Target, a DUF971 domain-containing protein from Luteibacter anthropi: MSRPRPLDITLHQASRVLEVVFDNGERFRLPYEYLRVNSPSAEVQGHGPGQKVLVSGKRHVGISAVEPTGHYGVLLRFDDGHASGIFGWDTLHDLGRAYESAWPAYLAQLEEKGLSRE

Starting design, an 82-residue minibinder: DENSPTYISPELEPELFGEENIDALDKQMEFIFKLKEAEKKNPSFMVRVDFKELVKKLKEEAKKNPKFKKIYEKAKKELEKQ

The predicted pose of the binder on its target:
């Protein structure tokens, strides 16, 4: 069973949302903040098991460039200087499917730790 | 067909064309120029932007407000390269 592949990626630069339509009909609208705080880079995921960083302060982050990476993903350059995350199609799909549960969980973690999205 | 491109669409929302957002609009234009450059180098990628309509919009805004003239001239020059 092959993993879904994106047909269309729309970058809503004023509302800071990445919209993706996959070839299996799924459609996700993912805030740039959500992509930033879940970036697949070592800076976010850490250097070992269970080392993921709880990133805060990214409510208004923008995407300044999108660079193709082979046939399997894109590098997203964020305007806070973070440009080490290659978002493969499988990663985007996983993040898309996880959004409904992962996003509220992230917001709850910030509140629990007294951290701000600002 | 099995290597059909992924379409990338920059969306310029109408509120960006206010005078108070001119720096943000300029950054958006640079984002679009970078996308078009990346497209030239990667056939798996197709950028969807109606660039002629965008330049037309900027021309109309520059007629109303000279502060948009520099952005319009940049976009016009980029269109001529297309």
């Amino acid at each position: 069973m092959s993993r879904p592949r994106p047909l269309d990626i729309t970058l809503h630069q004023a509302s800071r949302v990445l919209e993706v339509v996959f070839d299996n009909g799924e459609r996700f609208r993912l805030p740039y903040e959500y992509l930033r705080v879940n970036s697949p880079s070592a800076e976010v995921q850490g250097h070992g098991p269970g080392q993921k960083v709880l990133v805060s302060g990214k409510r208004h982050v923008g995407i300044s460039a999108v660079e193709p990476t082979g046939h399997y993903g894109v590098l997203l350059r964020f305007d806070d200087g973070h440009a080490s995350g290659i978002f493969g199609w499988d990663t985007l799909h996983d993040l898309g499917r996880a959004y409904e549960s992962a996003w509220p969980a992230y917001l709850a973690q910030l509140e629990e730790k007294g951290l701000s999205r600002e | 067909d099995e290597n059909s491109p992924t379409y990338i669409s920059p969306e310029l929302e109408p509120e960006l064309f206010g005078e108070e957002n001119i720096d943000a609009l300029d950054k958006q234009m640079e984002f679009i120029f970078k996308l078009k450059e990346a497209e030239k180098k990667n056939p798996s990628f197709m950028v969807r932007v109606d660039f002629k309509e965008l330049v037309k919009k900027l021309k109309e805004e520059a007629k109303k407000n000279p502060k948009f003239k520099k952005i319009y001239e940049k976009a016009k020059k980029e269109l001529e390269k297309q």

The site had two parts. One was the target's strand from Leu7 to His12 and the following Gln13–Ser15 loop. The binder's first strand paired with it through the backbone of Tyr7, Ser9 and Glu11, and binder Arg48 made a salt bridge to target Asp8. The other was a largely nonpolar surface between target Ile63 and Val74, covered mainly by binder Phe31 and Phe45. All structures were computer models, and their effects on binding were predicted rather than measured.

The first variant, E15P, replaced a binder loop glutamate that rested against target Ala14. Predicted affinity fell. The proline found no steady contact, the pose shifted, and binder Gln28 lost its hydrogen bond to target Gln13. Proline's rigid backbone may have suited this loop poorly.

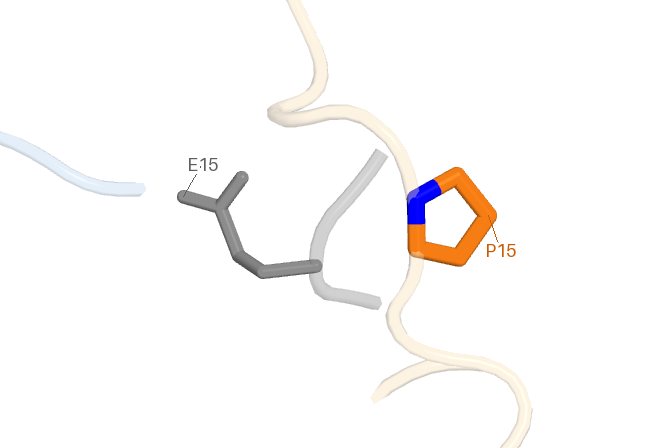
E15P, with the parent laid onto the new pose and no target residue near enough to draw; close-ups show old side chains in gray, new ones in orange and target residues in blue. These views use one predicted model apiece and draw its polar contacts as dashes; a bond that most other predictions lack is treated as absent in the text.

E13L changed binder Glu13, which lay against target Ala14 and hydrogen-bonded to Ser15 and the backbone of both. Predicted affinity dropped steeply. The variant could not be placed on the target with confidence, perhaps because leucine's side chain cannot accept those hydrogen bonds.

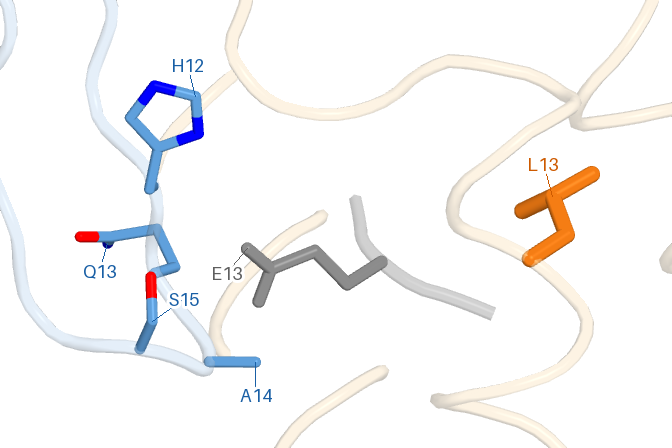
E13L laid onto the parent's pose, beside target His12, Gln13, Ala14 and Ser15.

In N42Y, the binder's loop asparagine against target Pro68 became tyrosine, and predicted affinity went down. The ring still met Pro68, but the pose moved, suggesting that the extra bulk was hard to accommodate.

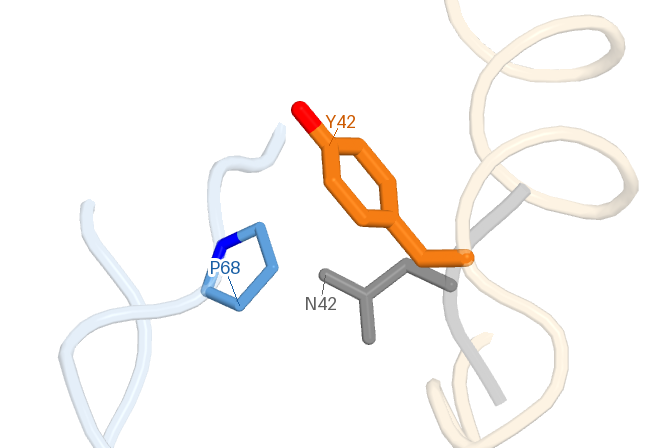
N42Y and target Pro68, with the parent laid onto the new pose.

E13I put isoleucine in place of the glutamate bonded to the target's Ala14–Ser15 loop. The fall in predicted affinity was large. Again no reliable pose emerged, and two hydrocarbon side chains behaving alike pointed to the missing polar group.

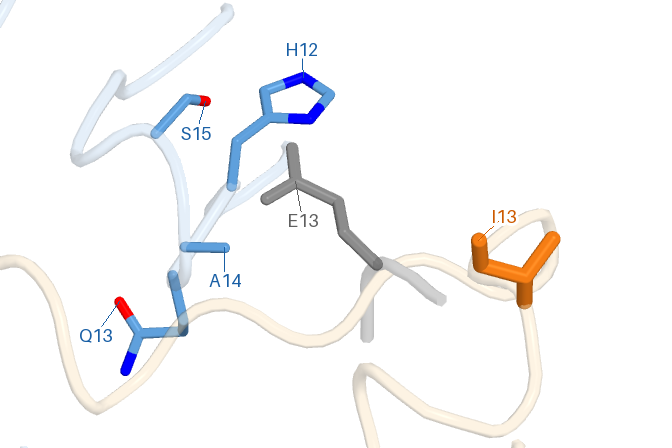
E13I laid onto the parent's pose, near target His12 through Ser15.

Binder Ser44, which only grazed target Gly70 and His71, was mutated in S44A. Predicted affinity held about level. Alanine settled against His71, so the hydroxyl seemed dispensable here, but the mutation was not kept.

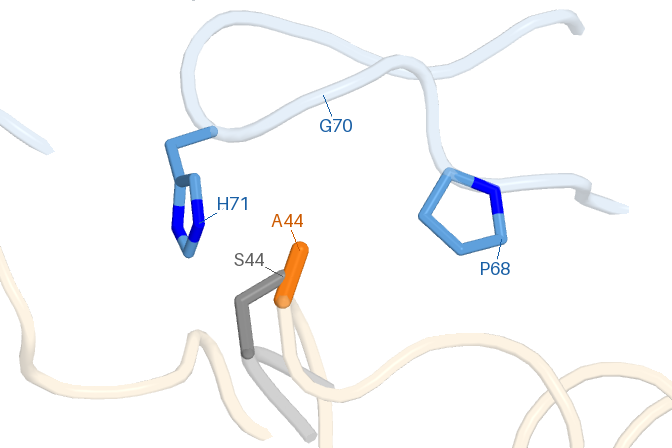
S44A with target Pro68, Gly70 and His71.

Y7F+I8L+E15D altered three binder residues: Tyr7, paired through its backbone with target Leu7 and Ile9; Ile8, against target Ile9; and Glu15, against target Ala14. There was little change in predicted affinity, and the parent stayed. Phe7 kept the pairing and added contact with target Asp8, while Leu8 still met Ile9. Asp15 had no steady partner, and the bond from binder Gln28 to target Gln13 disappeared. Gains and losses may have cancelled.

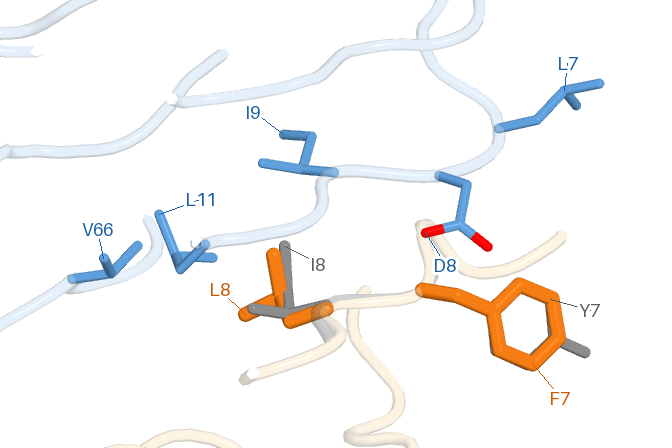
Y7F and I8L among target Leu7, Asp8, Ile9, Leu11 and Val66.

F45L removed the ring that the binder's second strand laid across target Pro68 and Val74. This lowered predicted affinity. Leucine reached only Pro68, so being hydrophobic was apparently not enough without the breadth to span both.

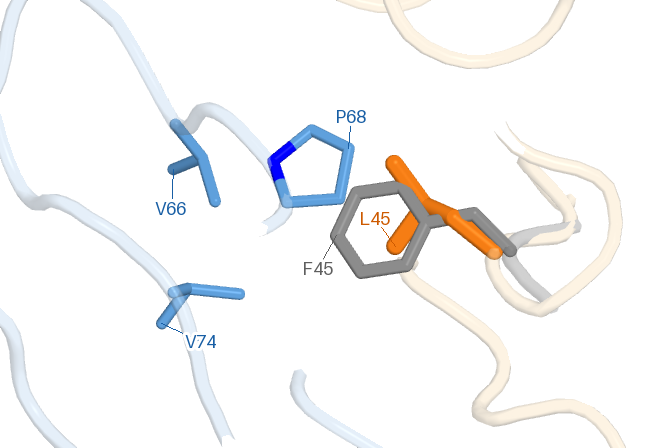
F45L with target Val66, Pro68 and Val74.

Next door, M46K changed a binder methionine with no lasting target contact. Predicted affinity rose, and the variant became the parent. Lysine made no steady contact either, leaving the gain unexplained by any direct interaction.

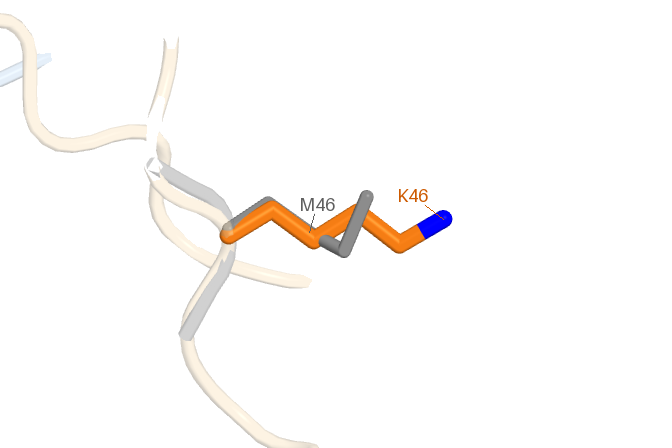
M46K, with no target residue close enough to draw.

F31S took the phenylalanine from the binder's first helix, where it covered target Gln13, Ser64, Ala65 and Val66. Predicted affinity plunged. Serine touched only Ser64 and the binder sat differently, as though the ring had anchored the helix between the two parts of the site.

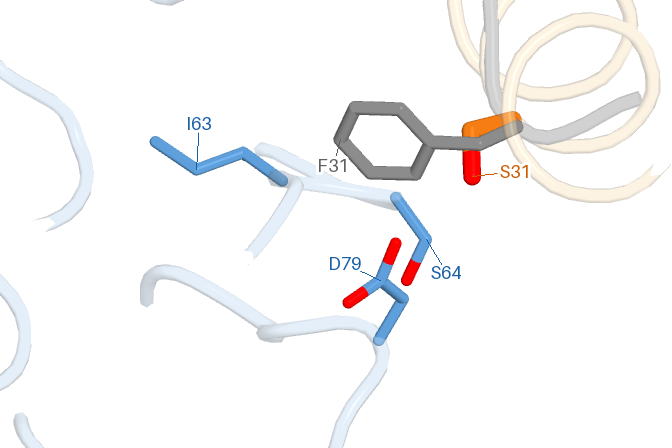
F31S with target Ile63, Ser64 and Asp79, the parent laid onto the new pose.

With E15M, methionine replaced the binder glutamate beside target Ala14, and predicted affinity declined. The binder adopted another pose, in which Met15 lay against target His60. The new contact evidently did not compensate for leaving the old arrangement.

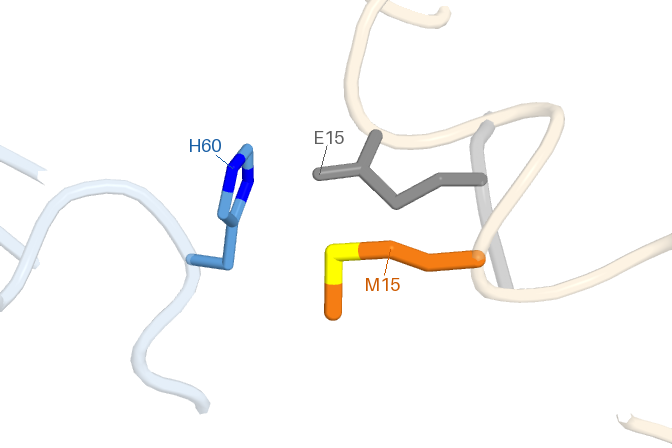
E15M and target His60, with the parent laid onto the new pose.

F45D put a carboxylate at binder Phe45, which in this parent touched target Trp89 as well as Pro68 and Val74. The result was a sharp fall in predicted affinity. Aspartate kept only Pro68, while binder Leu12 lost target Gln13 and binder Ala38 lost Pro68. Burying a short, charged group on a nonpolar patch is costly, which would explain why it fared worse than leucine had.

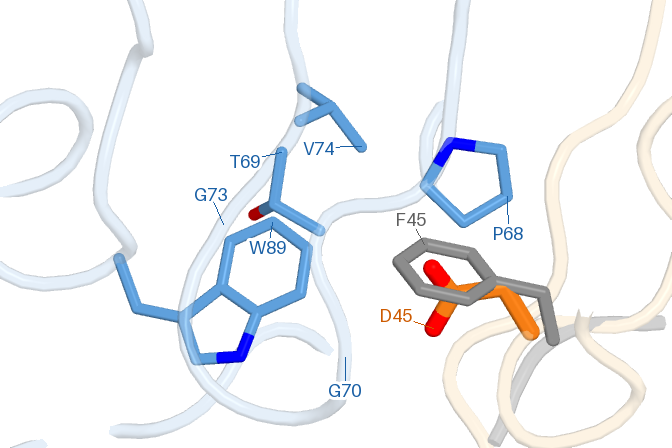
F45D with target Pro68, Thr69, Gly70, Gly73, Val74 and Trp89.

S9F+L12E+E13T changed the binder's first strand and the loop after it. Ser9 had paired with target Ile9 and Leu11 and touched Thr10, Leu12 had leaned on target Gln13, and Glu13 had contacted target His12 through Ser15. Predicted affinity fell a long way. No trustworthy pose was found. Losing Glu13 could have been sufficient, but the three effects could not be separated.

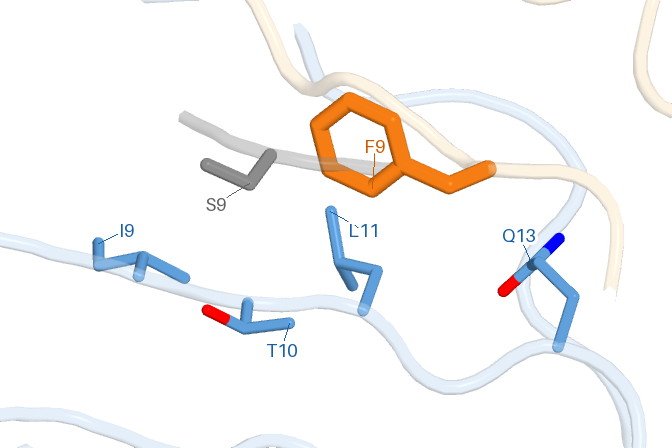
S9F laid onto the parent's pose, with target Ile9, Thr10, Leu11 and Gln13.

E15Q swapped acid for amide at the binder residue touching target Ala14. Predicted affinity decreased. Glutamine held no steady contact, and binder Glu11, Leu12 and Gln28 each lost an interaction with target Gln13. Since the only replacement here without a net loss had been aspartate, albeit alongside other mutations, negative charge may have helped position the loop.

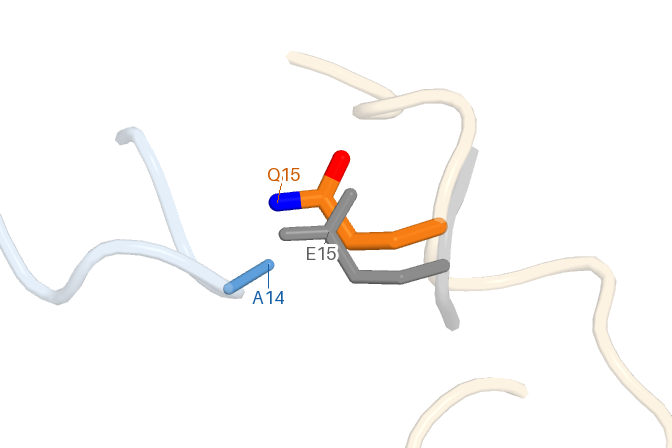
E15Q beside target Ala14.

E13S shortened binder Glu13, whose hydrogen bonds reached target Ser15 and the backbone from Gln13 to Ser15. Down went predicted affinity, though less than with leucine or isoleucine on the earlier parent. Serine had no stable contact, binder Glu11 and Leu12 lost interactions with target Gln13, and binder Glu15 left target Ala14. The position seemed to need reach as well as polarity.

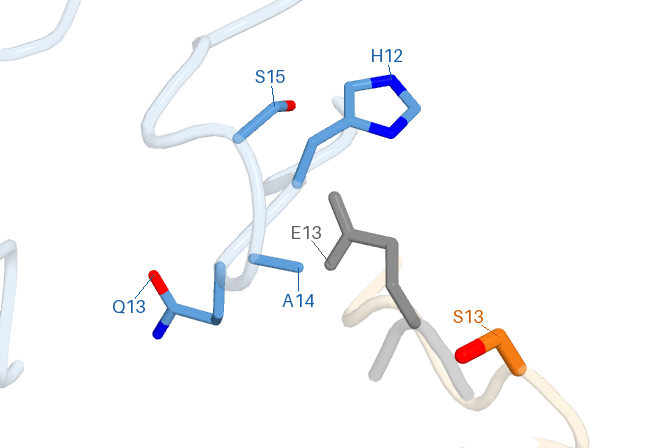
E13S with target His12, Gln13, Ala14 and Ser15.

N42D charged binder Asn42, which in this parent touched target Pro68 and hydrogen-bonded to the Gly70 backbone. Predicted affinity was lower. Aspartate kept Pro68 but not the bond, plausibly because it cannot donate to a backbone carbonyl as an amide can. Farther away, binder Glu11, Leu12 and Glu13 also lost interactions with target Gln13.

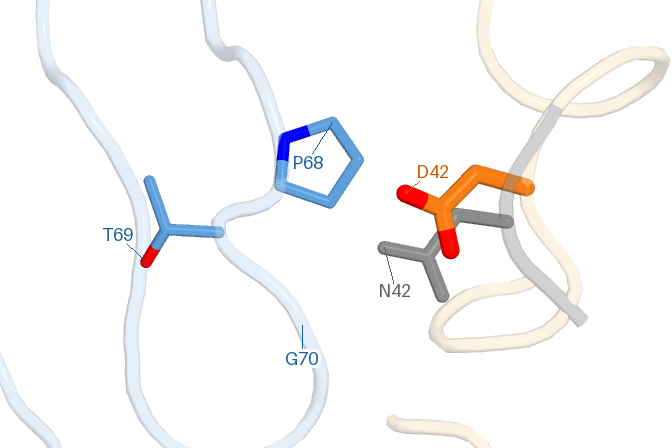
N42D with target Pro68, Thr69 and Gly70.

P10I replaced a proline in the binder's first strand that scarcely reached target Leu11. Predicted affinity climbed, and the mutation joined M46K in the parent. Ile10 packed against Leu11, although binder Ala38 no longer met target Pro68. Isoleucine favors strands and offers more nonpolar surface, and either property could have helped.

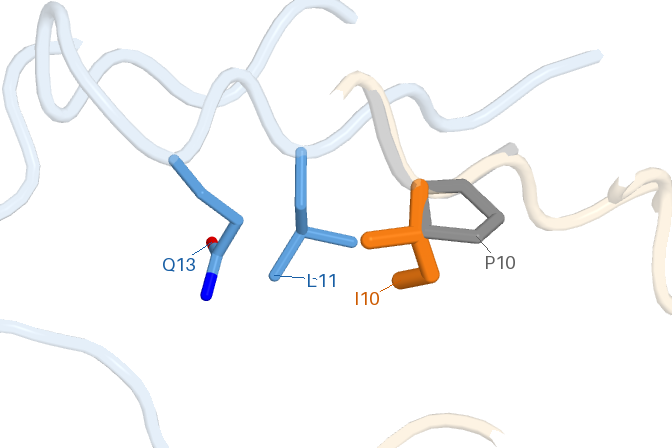
P10I with target Leu11 and Gln13.

A24E+M29F+A75L changed two residues in the binder's first helix and one in its third, none in regular contact with the target. A rise in predicted affinity made this the parent. The new side chains also lacked steady contacts, but binder Glu2 gained a backbone hydrogen bond to target Arg5. The effect was presumably indirect and could not be assigned to one mutation.

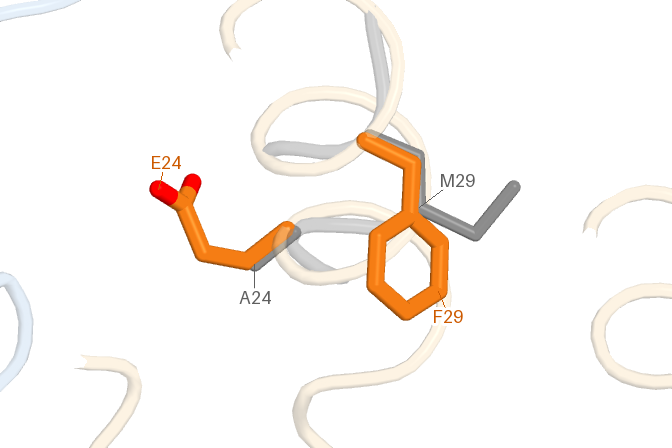
A24E and M29F, with no target residue close enough to draw.

E13K+L35N+S44A changed binder Glu13 at the target's His12–Ser15 stretch, Leu35 against target Val66, and Ser44, which by now bonded to the target Gly70 backbone and touched His71. Predicted affinity fell heavily. Lys13 kept only contact with Ala14, Asn35 barely reached Val66, and Ala44 retained just His71. Binder Glu11 gained a hydrogen bond to target His12 and binder Phe31 met target Leu11, but binder Glu2, Ile10 and Glu15 lost their contacts. Replacing Glu13 was a likely contributor, though this variant did not isolate it.

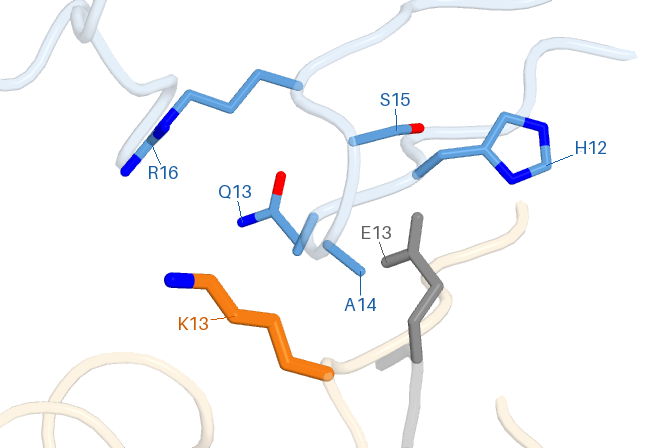
E13K with target His12, Gln13, Ala14, Ser15 and Arg16.

The best design carried P10I+A24E+M29F+M46K+A75L, with a confidently modelled interface and predicted affinity far above the start: DENSPTYISIELEPELFGEENIDELDKQFEFIFKLKEAEKKNPSFKVRVDFKELVKKLKEEAKKNPKFKKIYEKLKKELEKQ

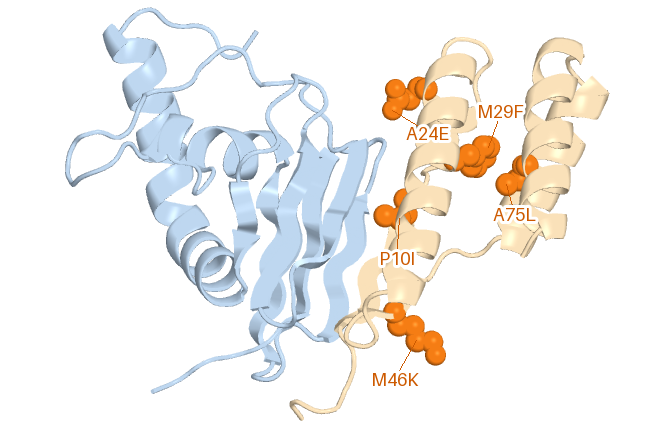
The final complex, with the target pale blue, the binder pale orange and side chains that differ from the start as orange spheres.

The predictions favored a binder strand paired through positions 7, 9 and 11 with the target's Leu7–Gln13 stretch, with isoleucine rather than proline at 10 against target Leu11. At binder position 13 they favored glutamate, long and polar enough to bond to the target's Gln13–Ser15 loop; every variant that replaced it lost predicted affinity. An acidic residue was preferred at binder position 15. The Arg48 salt bridge to target Asp8 persisted but was never tested.

On the other surface, the models favored phenylalanine at binder position 31, over target Ser64–Val66, and at 45, over target Pro68, Val74 and Trp89. Asparagine suited position 42 better than tyrosine or aspartate, while 44 tolerated alanine in the starting design. The main things they argued against were hydrocarbon side chains at 13 and small polar or charged ones in place of either ring. With those anchors intact, changes outside the direct contacts could also raise predicted affinity.